Designing a minibinder against a halobacterial output domain

An exposed strand edge beside a helix poses a double chemical problem: backbone groups need hydrogen-bond partners, while the neighbouring side chains mix greasy surfaces with charges. That is the site on this target, a Halobacterial output domain-containing protein from Halobacteria.

Target sequence: MAETDIVARVVDAVAAADGVEVTDVDPVYEYMYPEVLQKLCEHEGGEWSLTFQFADHQITVTHESRIFVDGVAYTHDASVS

Starting 64-residue minibinder: NYIYFELEVGKKPFKITIKMKPGESKEDLLERLEDFLEDIAEEVGMSDEEFEKYYDIFYSAINN

Co-folded model of the target and the binder:
Amino acid sequence: MAETDIVARVVDAVAAADGVEVTDVDPVYEYMYPEVLQKLCEHEGGEWSLTFQFADHQITVTHESRIFVDGVAYTHDASVS
Amino acid sequence: NYIYFELEVGKKPFKITIKMKPGESKEDLLERLEDFLEDIAEEVGMSDEEFEKYYDIFYSAINN
Repeated sequence: MAETDIVARVVDAVAAADGVEVTDVDPVYEYMYPEVLQKLCEHEGGEWSLTFQFADHQITVTHESRIFVDGVAYTHDASVS
Repeated sequence: NYIYFELEVGKKPFKITIKMKPGESKEDLLERLEDFLEDIAEEVGMSDEEFEKYYDIFYSAINN
């Protein structure tokens, strides 16, 4: 199942960074329009990145669907170092 | 070559960085960014004035 809800993955990354449950994370729309991120993910044929503030974190999402929280990569397969 | 943009949609600032692909024309890149901007404008209710402002930023960044 290629369920790649990038917005949900950002929430997961913030929850992990804060050490809280995803249900405790602020709604994404309070900090950015989710449609901006979704439209960028649908964008064809380019290398891109999006950086925005989410609460006290700086989030970067790339065209490879990688997420960085304050410069630290977050993935399910993440090499956390 | 990176082309970066700082946008503020409503009260939500964000930065977008886009890299021009090898062999991609500036016209192709500008068209992609204009289509993206039109989609965003529709979703967030951007004014014509704001749209033109951001379009000029894209145009200037691409054409240097």

Every structure and change in binding here is computed, not measured. The binder's second strand pairs with the target's backbone at Glu47, Ser49 and Thr51, while its first helix lies against the target helix bearing Lys39 and Leu40. Each trial modifies the reference, meaning the best design so far.

Trial 1. Replacing Lys21 with Tyr, Arg32 with Trp and Phe36 with Asp is predicted to be very detrimental to binding. The variant cannot be placed reliably on the target. Binder Lys21 originally touches target Gly45, Arg32 hydrogen-bonds to target His43, and Phe36 covers target Lys39 and Leu40. Burying a carboxylate against that leucine may be costly, though the other replacements could contribute.

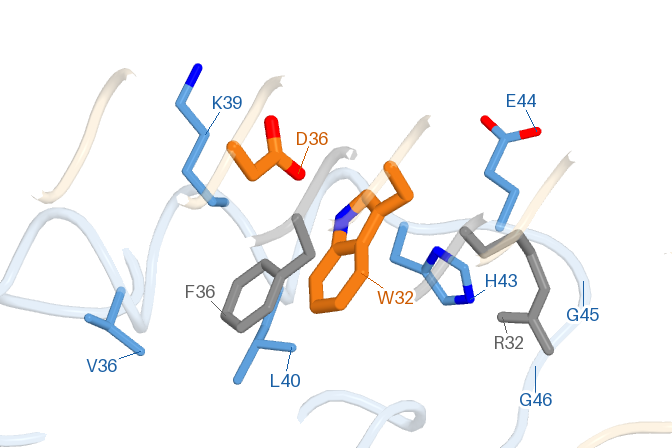
Arg32 to Trp and Phe36 to Asp near target Lys39, Leu40 and His43, with old side chains gray, new ones orange and target residues blue. In every panel, a dashed line is a polar contact in that particular model; a bond that most other predictions lack is treated as absent in the text.

Trial 2. The variant with Pro13 to Ile, Lys15 to Thr and Ile18 to Leu is expected to bind on par with the reference, which stays. Binder Thr15 keeps the hydrogen bond to target Thr51, as befits a bond between backbones. Binder Leu18 settles against target Trp48, while gains and losses elsewhere may cancel out.

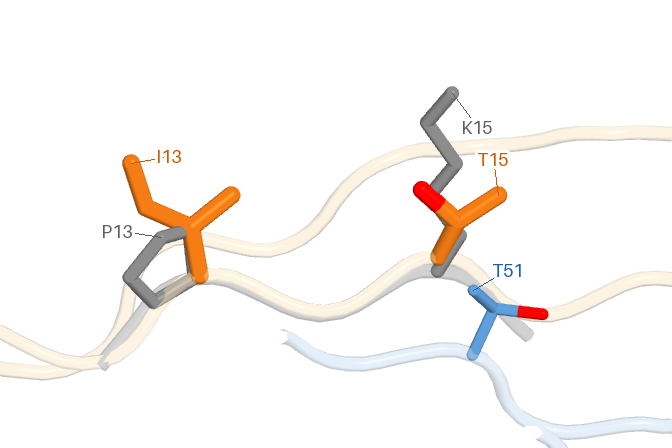
Lys15 to Thr and Pro13 to Ile, with target Thr51.

Trial 3. The binder is altered by Phe14 to Arg, Ile40 to Gln and Glu43 to Met, and its predicted grip loosens greatly. No dependable binding arrangement emerges. In the reference, binder Phe14 nestles among target Val36, Leu50 and Phe52, and binder Ile40 meets that same valine. Polar side chains probably suit this greasy patch poorly.

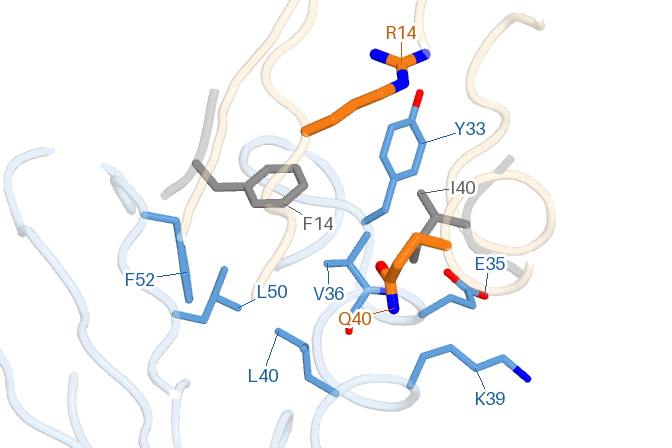
Phe14 to Arg and Ile40 to Gln, overlaid on the reference pose near target Val36, Leu50 and Phe52.

Trial 4. Lys15 to Gln, Ile18 to Phe and Lys19 to Trp leave the modelled hold about as it was, and are not kept. Binder Phe18 reaches target Leu40 and Trp48. Binder Trp19 also meets that tryptophan, but gives up the lysine's salt bridge to target Glu47, perhaps offsetting the added packing.

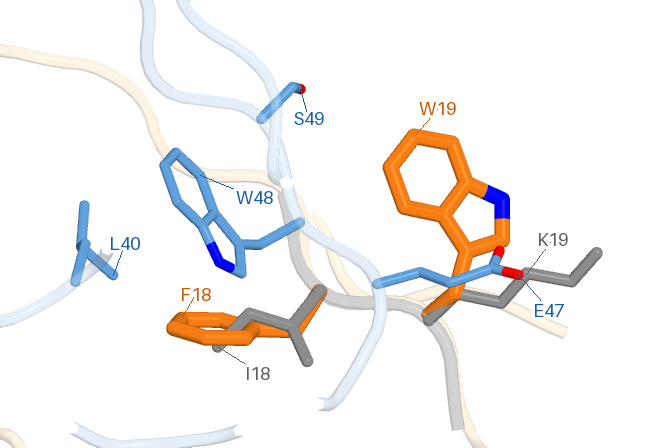
Lys19 to Trp and Ile18 to Phe beside target Leu40, Glu47 and Trp48.

Trial 5. With Lys12 to Trp, Ile18 to Asn and Lys21 to Gln included, the binder is expected to underperform the reference. Binder Trp12 adds hydrogen bonds to the target backbone at Glu30 and Tyr31, and Asn18 adds one at target Gly45, where binder position 21 loses contact. These mostly richer contacts do not explain the decline.

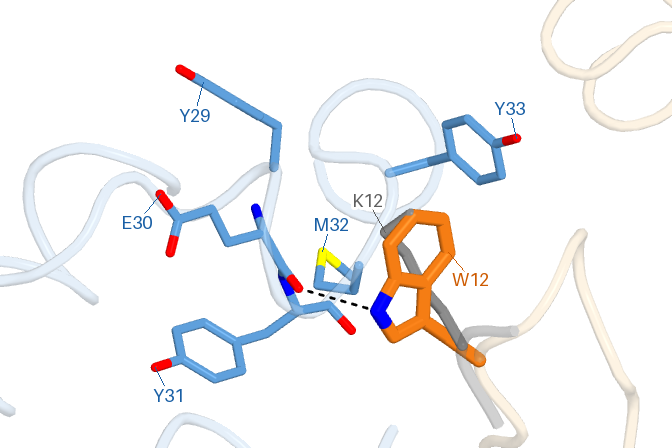
Lys12 to Trp against the target's Tyr29 through Tyr33.

Trial 6. Applied together, Ile16 to Leu, Lys21 to Val and Glu43 to Leu are predicted to be neutral for binding, so the reference stands. Binder Leu16 covers target Leu40 and Leu50 just as isoleucine does. Binder Leu43 removes a like charge near target Glu35, but the salt bridge to target Glu47 also disappears, possibly an even trade.

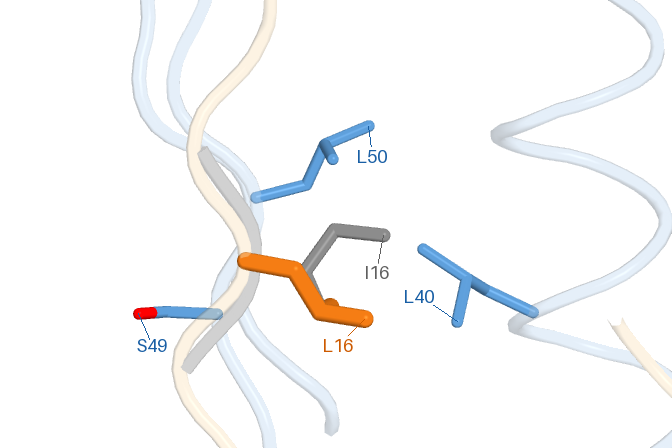
Ile16 to Leu near target Leu40 and Leu50.

Trial 7. The variant carrying Lys12 to Glu, Lys15 to Glu and Thr17 to Ile is predicted to bind more weakly than the reference. Both backbone bonds at binder positions 15 and 17 survive. However, binder Lys12 lies along target Tyr31, Met32 and Tyr33, whereas Glu12 only grazes the surface. A shorter, negative side chain may be a poor match for this acidic target.

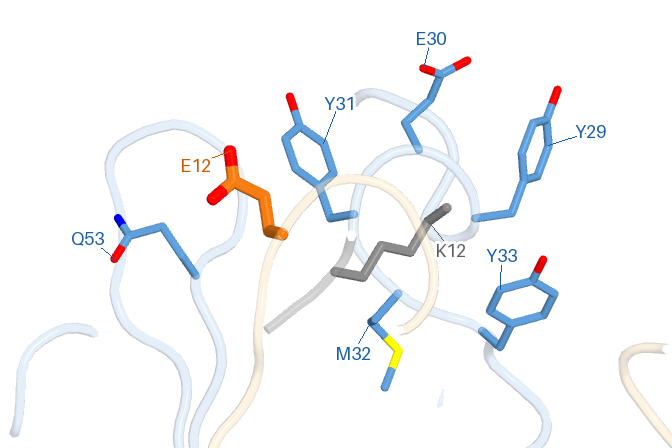
Lys12 to Glu near target Tyr31, Met32, Tyr33 and Gln53.

Trial 8. The binder receives Pro13 to Thr and Val44 to Ser, and its computed grip tightens, making this the new reference. Binder Thr13 still only skims target Phe52, and Ser44 still rests on target Tyr33. Elsewhere, binder Val9 gains a backbone hydrogen bond to that tyrosine. Removing proline may relax the strand, but similar shifts bring no benefit in trial 2, so the cause is unclear.

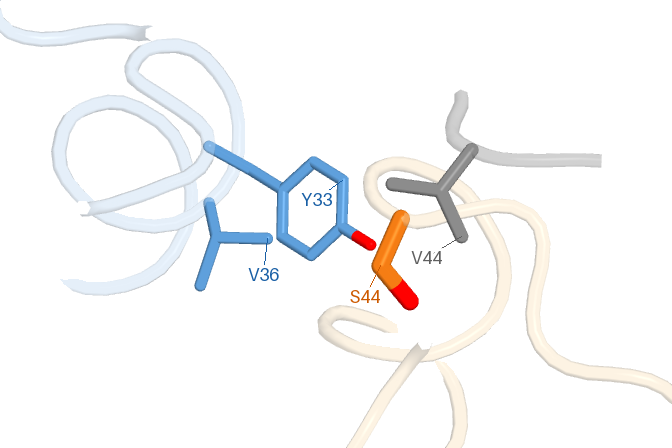
Val44 to Ser beside target Tyr33 and Val36.

Trial 9. Phe14 to Lys and Glu42 to Asp leave the predicted hold far looser. The model finds no trustworthy placement. Binder Glu42 hardly reaches the target in the reference, so suspicion falls on position 14, where a charge again replaces a ring, here one resting on target Met32, Leu50 and Phe52.

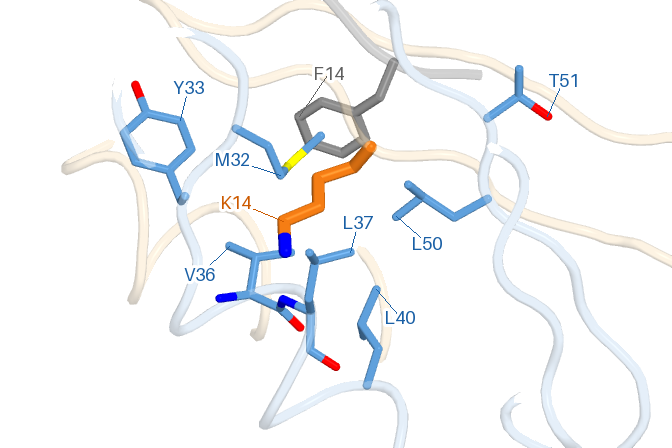
Phe14 to Lys, overlaid on the reference pose near target Met32 and Leu50.

Trial 10. With Lys12 to Ile, Lys19 to Arg and Glu43 to Arg, the binder is expected to fall far short of the reference. Its docking becomes uncertain. Binder Lys12 by now hydrogen-bonds to the backbone of target Tyr29, which an isoleucine side chain cannot do. Binder Arg43 might also repel target Lys39, a neighbour of the glutamate it replaces.

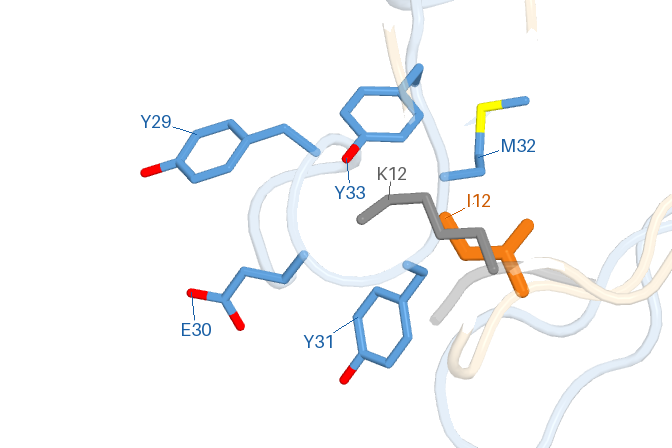
Lys12 to Ile beside the target's Tyr29 through Tyr33.

Trial 11. Ile16 to Leu, Phe36 to Leu and Asp39 to Ile are predicted to benefit binding, and all are carried forward. Both leucines keep their predecessors' partners. Binder Ile39 trades a hydrogen bond to target His43 for packing across target Lys39, Leu40 and His43. This broader nonpolar cover plausibly helps, although it is not tested alone. The gain comes despite losing the salt bridge to target Glu47.

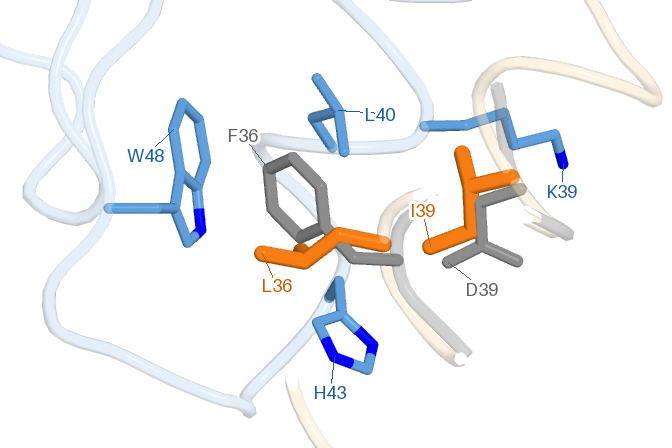
Phe36 to Leu and Asp39 to Ile against target Lys39, Leu40, His43 and Trp48.

Trial 12. The variant with Lys12 to Glu, Arg32 to Ala and Leu36 to Phe is expected to bind far more weakly than the reference. No reliable complex is available to inspect. Binder Arg32 has only glancing contacts beforehand, and Phe36 is accommodated in earlier designs. Losing binder Lys12's bond to target Tyr29 and its nearby packing is therefore a likely contributor.

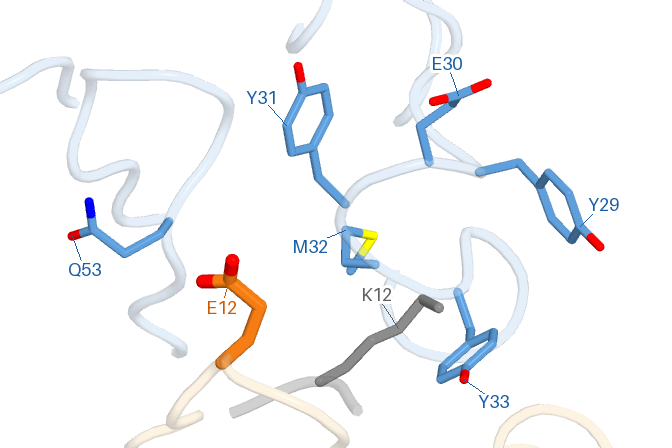
Lys12 to Glu near target Tyr29, Tyr31 and Tyr33.

Trial 13. The binder is changed by Lys12 to Arg, Lys15 to Ile and Leu16 to Ala, and its modelled grip loosens. Binder Arg12 and Ile15 preserve the existing contacts. Ala16, however, scarcely reaches target Leu50, suggesting that this position needs more nonpolar bulk than a methyl group supplies.

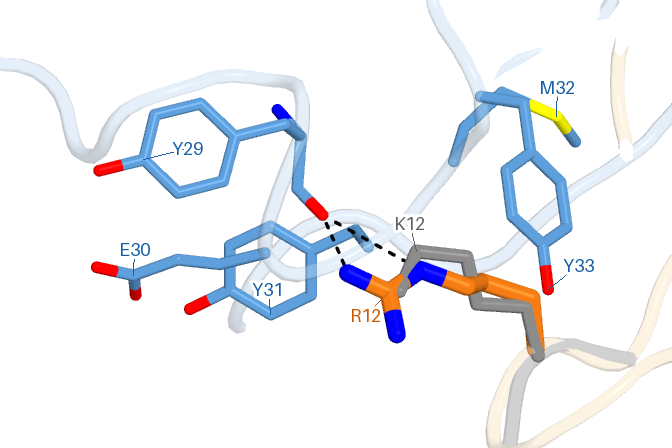
Lys12 to Arg alongside the target's Tyr29 through Tyr33.

Trial 14. Lys21 to Tyr, Arg32 to Met and Leu36 to Val leave the computed hold looser. The binder shifts: its Val36 no longer meets target His43 or Trp48, its Met32 lands on target Leu40 and His43, and its Tyr21 spreads over the target's Gly45 loop. Binder Val9 and Lys12 lose their hydrogen bonds to target Tyr33 and Tyr29, which may outweigh the new packing.

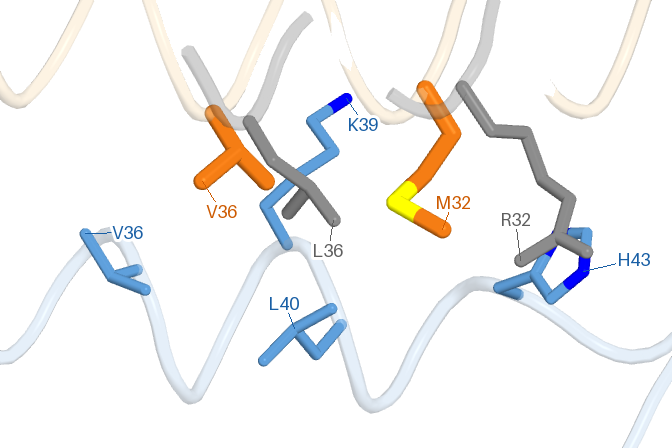
Leu36 to Val and Arg32 to Met near target Val36, Lys39, Leu40 and His43, with the old binder overlaid on the new pose.

Trial 15. With Phe14 to Met, Lys15 to Leu and Ile18 to Val, the binder is expected to outbind the reference, and it takes over that role. Binder Met14 keeps target Met32, Tyr33 and Leu50 as partners while releasing target Phe52, so a flexible nonpolar chain apparently serves in place of a ring. Binder Leu15 maintains the strand pairing, and Val18 gains contact with target Trp48. No single replacement can claim the credit.

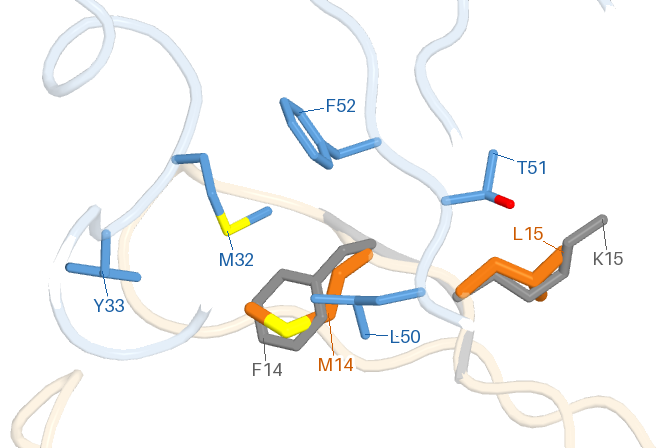
Phe14 to Met and Lys15 to Leu near target Met32, Leu50, Thr51 and Phe52.

Trial 16. Asn1 to Ser, Tyr4 to His and Lys19 to Pro are predicted to be beneficial for binding, and are kept. Binder positions 1 and 4 make no lasting target contact before or after. Binder Pro19 rests on target Glu47, which the lysine by now only brushes, and binder Leu36 picks up target His43. Proline may steady the end of the strand, though the distant replacements could also matter.

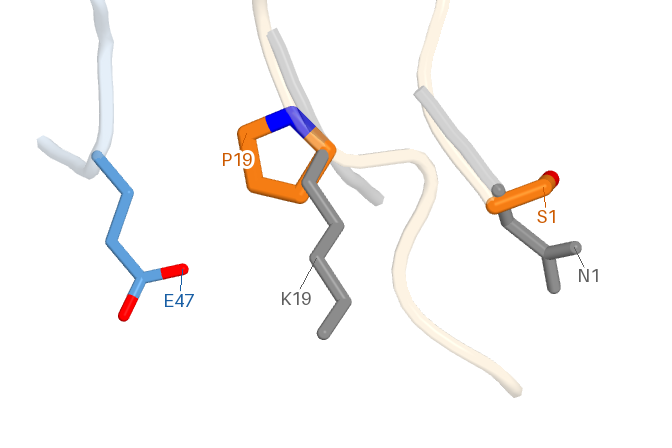
Lys19 to Pro and Asn1 to Ser, with target Glu47.

The best design combines the replacements from trials 8, 11, 15 and 16, and is predicted to bind far better than the start.

Final sequence: SYIHFELEVGKKTMLLTVPMKPGESKEDLLERLEDLLEIIAEESGMSDEEFEKYYDIFYSAINN

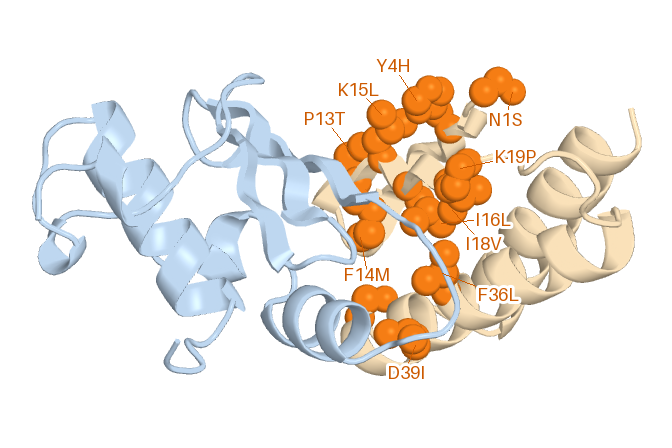
The final complex, with the target pale blue, the binder pale orange and side chains that differ from the start as orange spheres.

The predictions favor a binder strand that pairs with target Thr51 and Ser49 through the backbone of positions 15 and 17. Around those bonds they favor nonpolar binder side chains: Met or Phe at 14 and Leu or Ile at 16 over target Leu50, Val18 on target Trp48, and Pro19 against target Glu47, where a salt bridge appears dispensable. Binder Val9 and Lys12 hold the target's Tyr29 to Tyr33 stretch, with binder Ser44 alongside. On the binder helix, the favored combination is Leu36, Ile39 and Ile40, covering the surface around target Leu40 and His43.

The predictions argue against charges at binder positions 14 and 36, and against a very small residue at 16. Every variant replacing binder Lys12 or Arg32 also fares worse, so both seem worth keeping. Because the replacements always come in groups, each of these preferences remains an inference.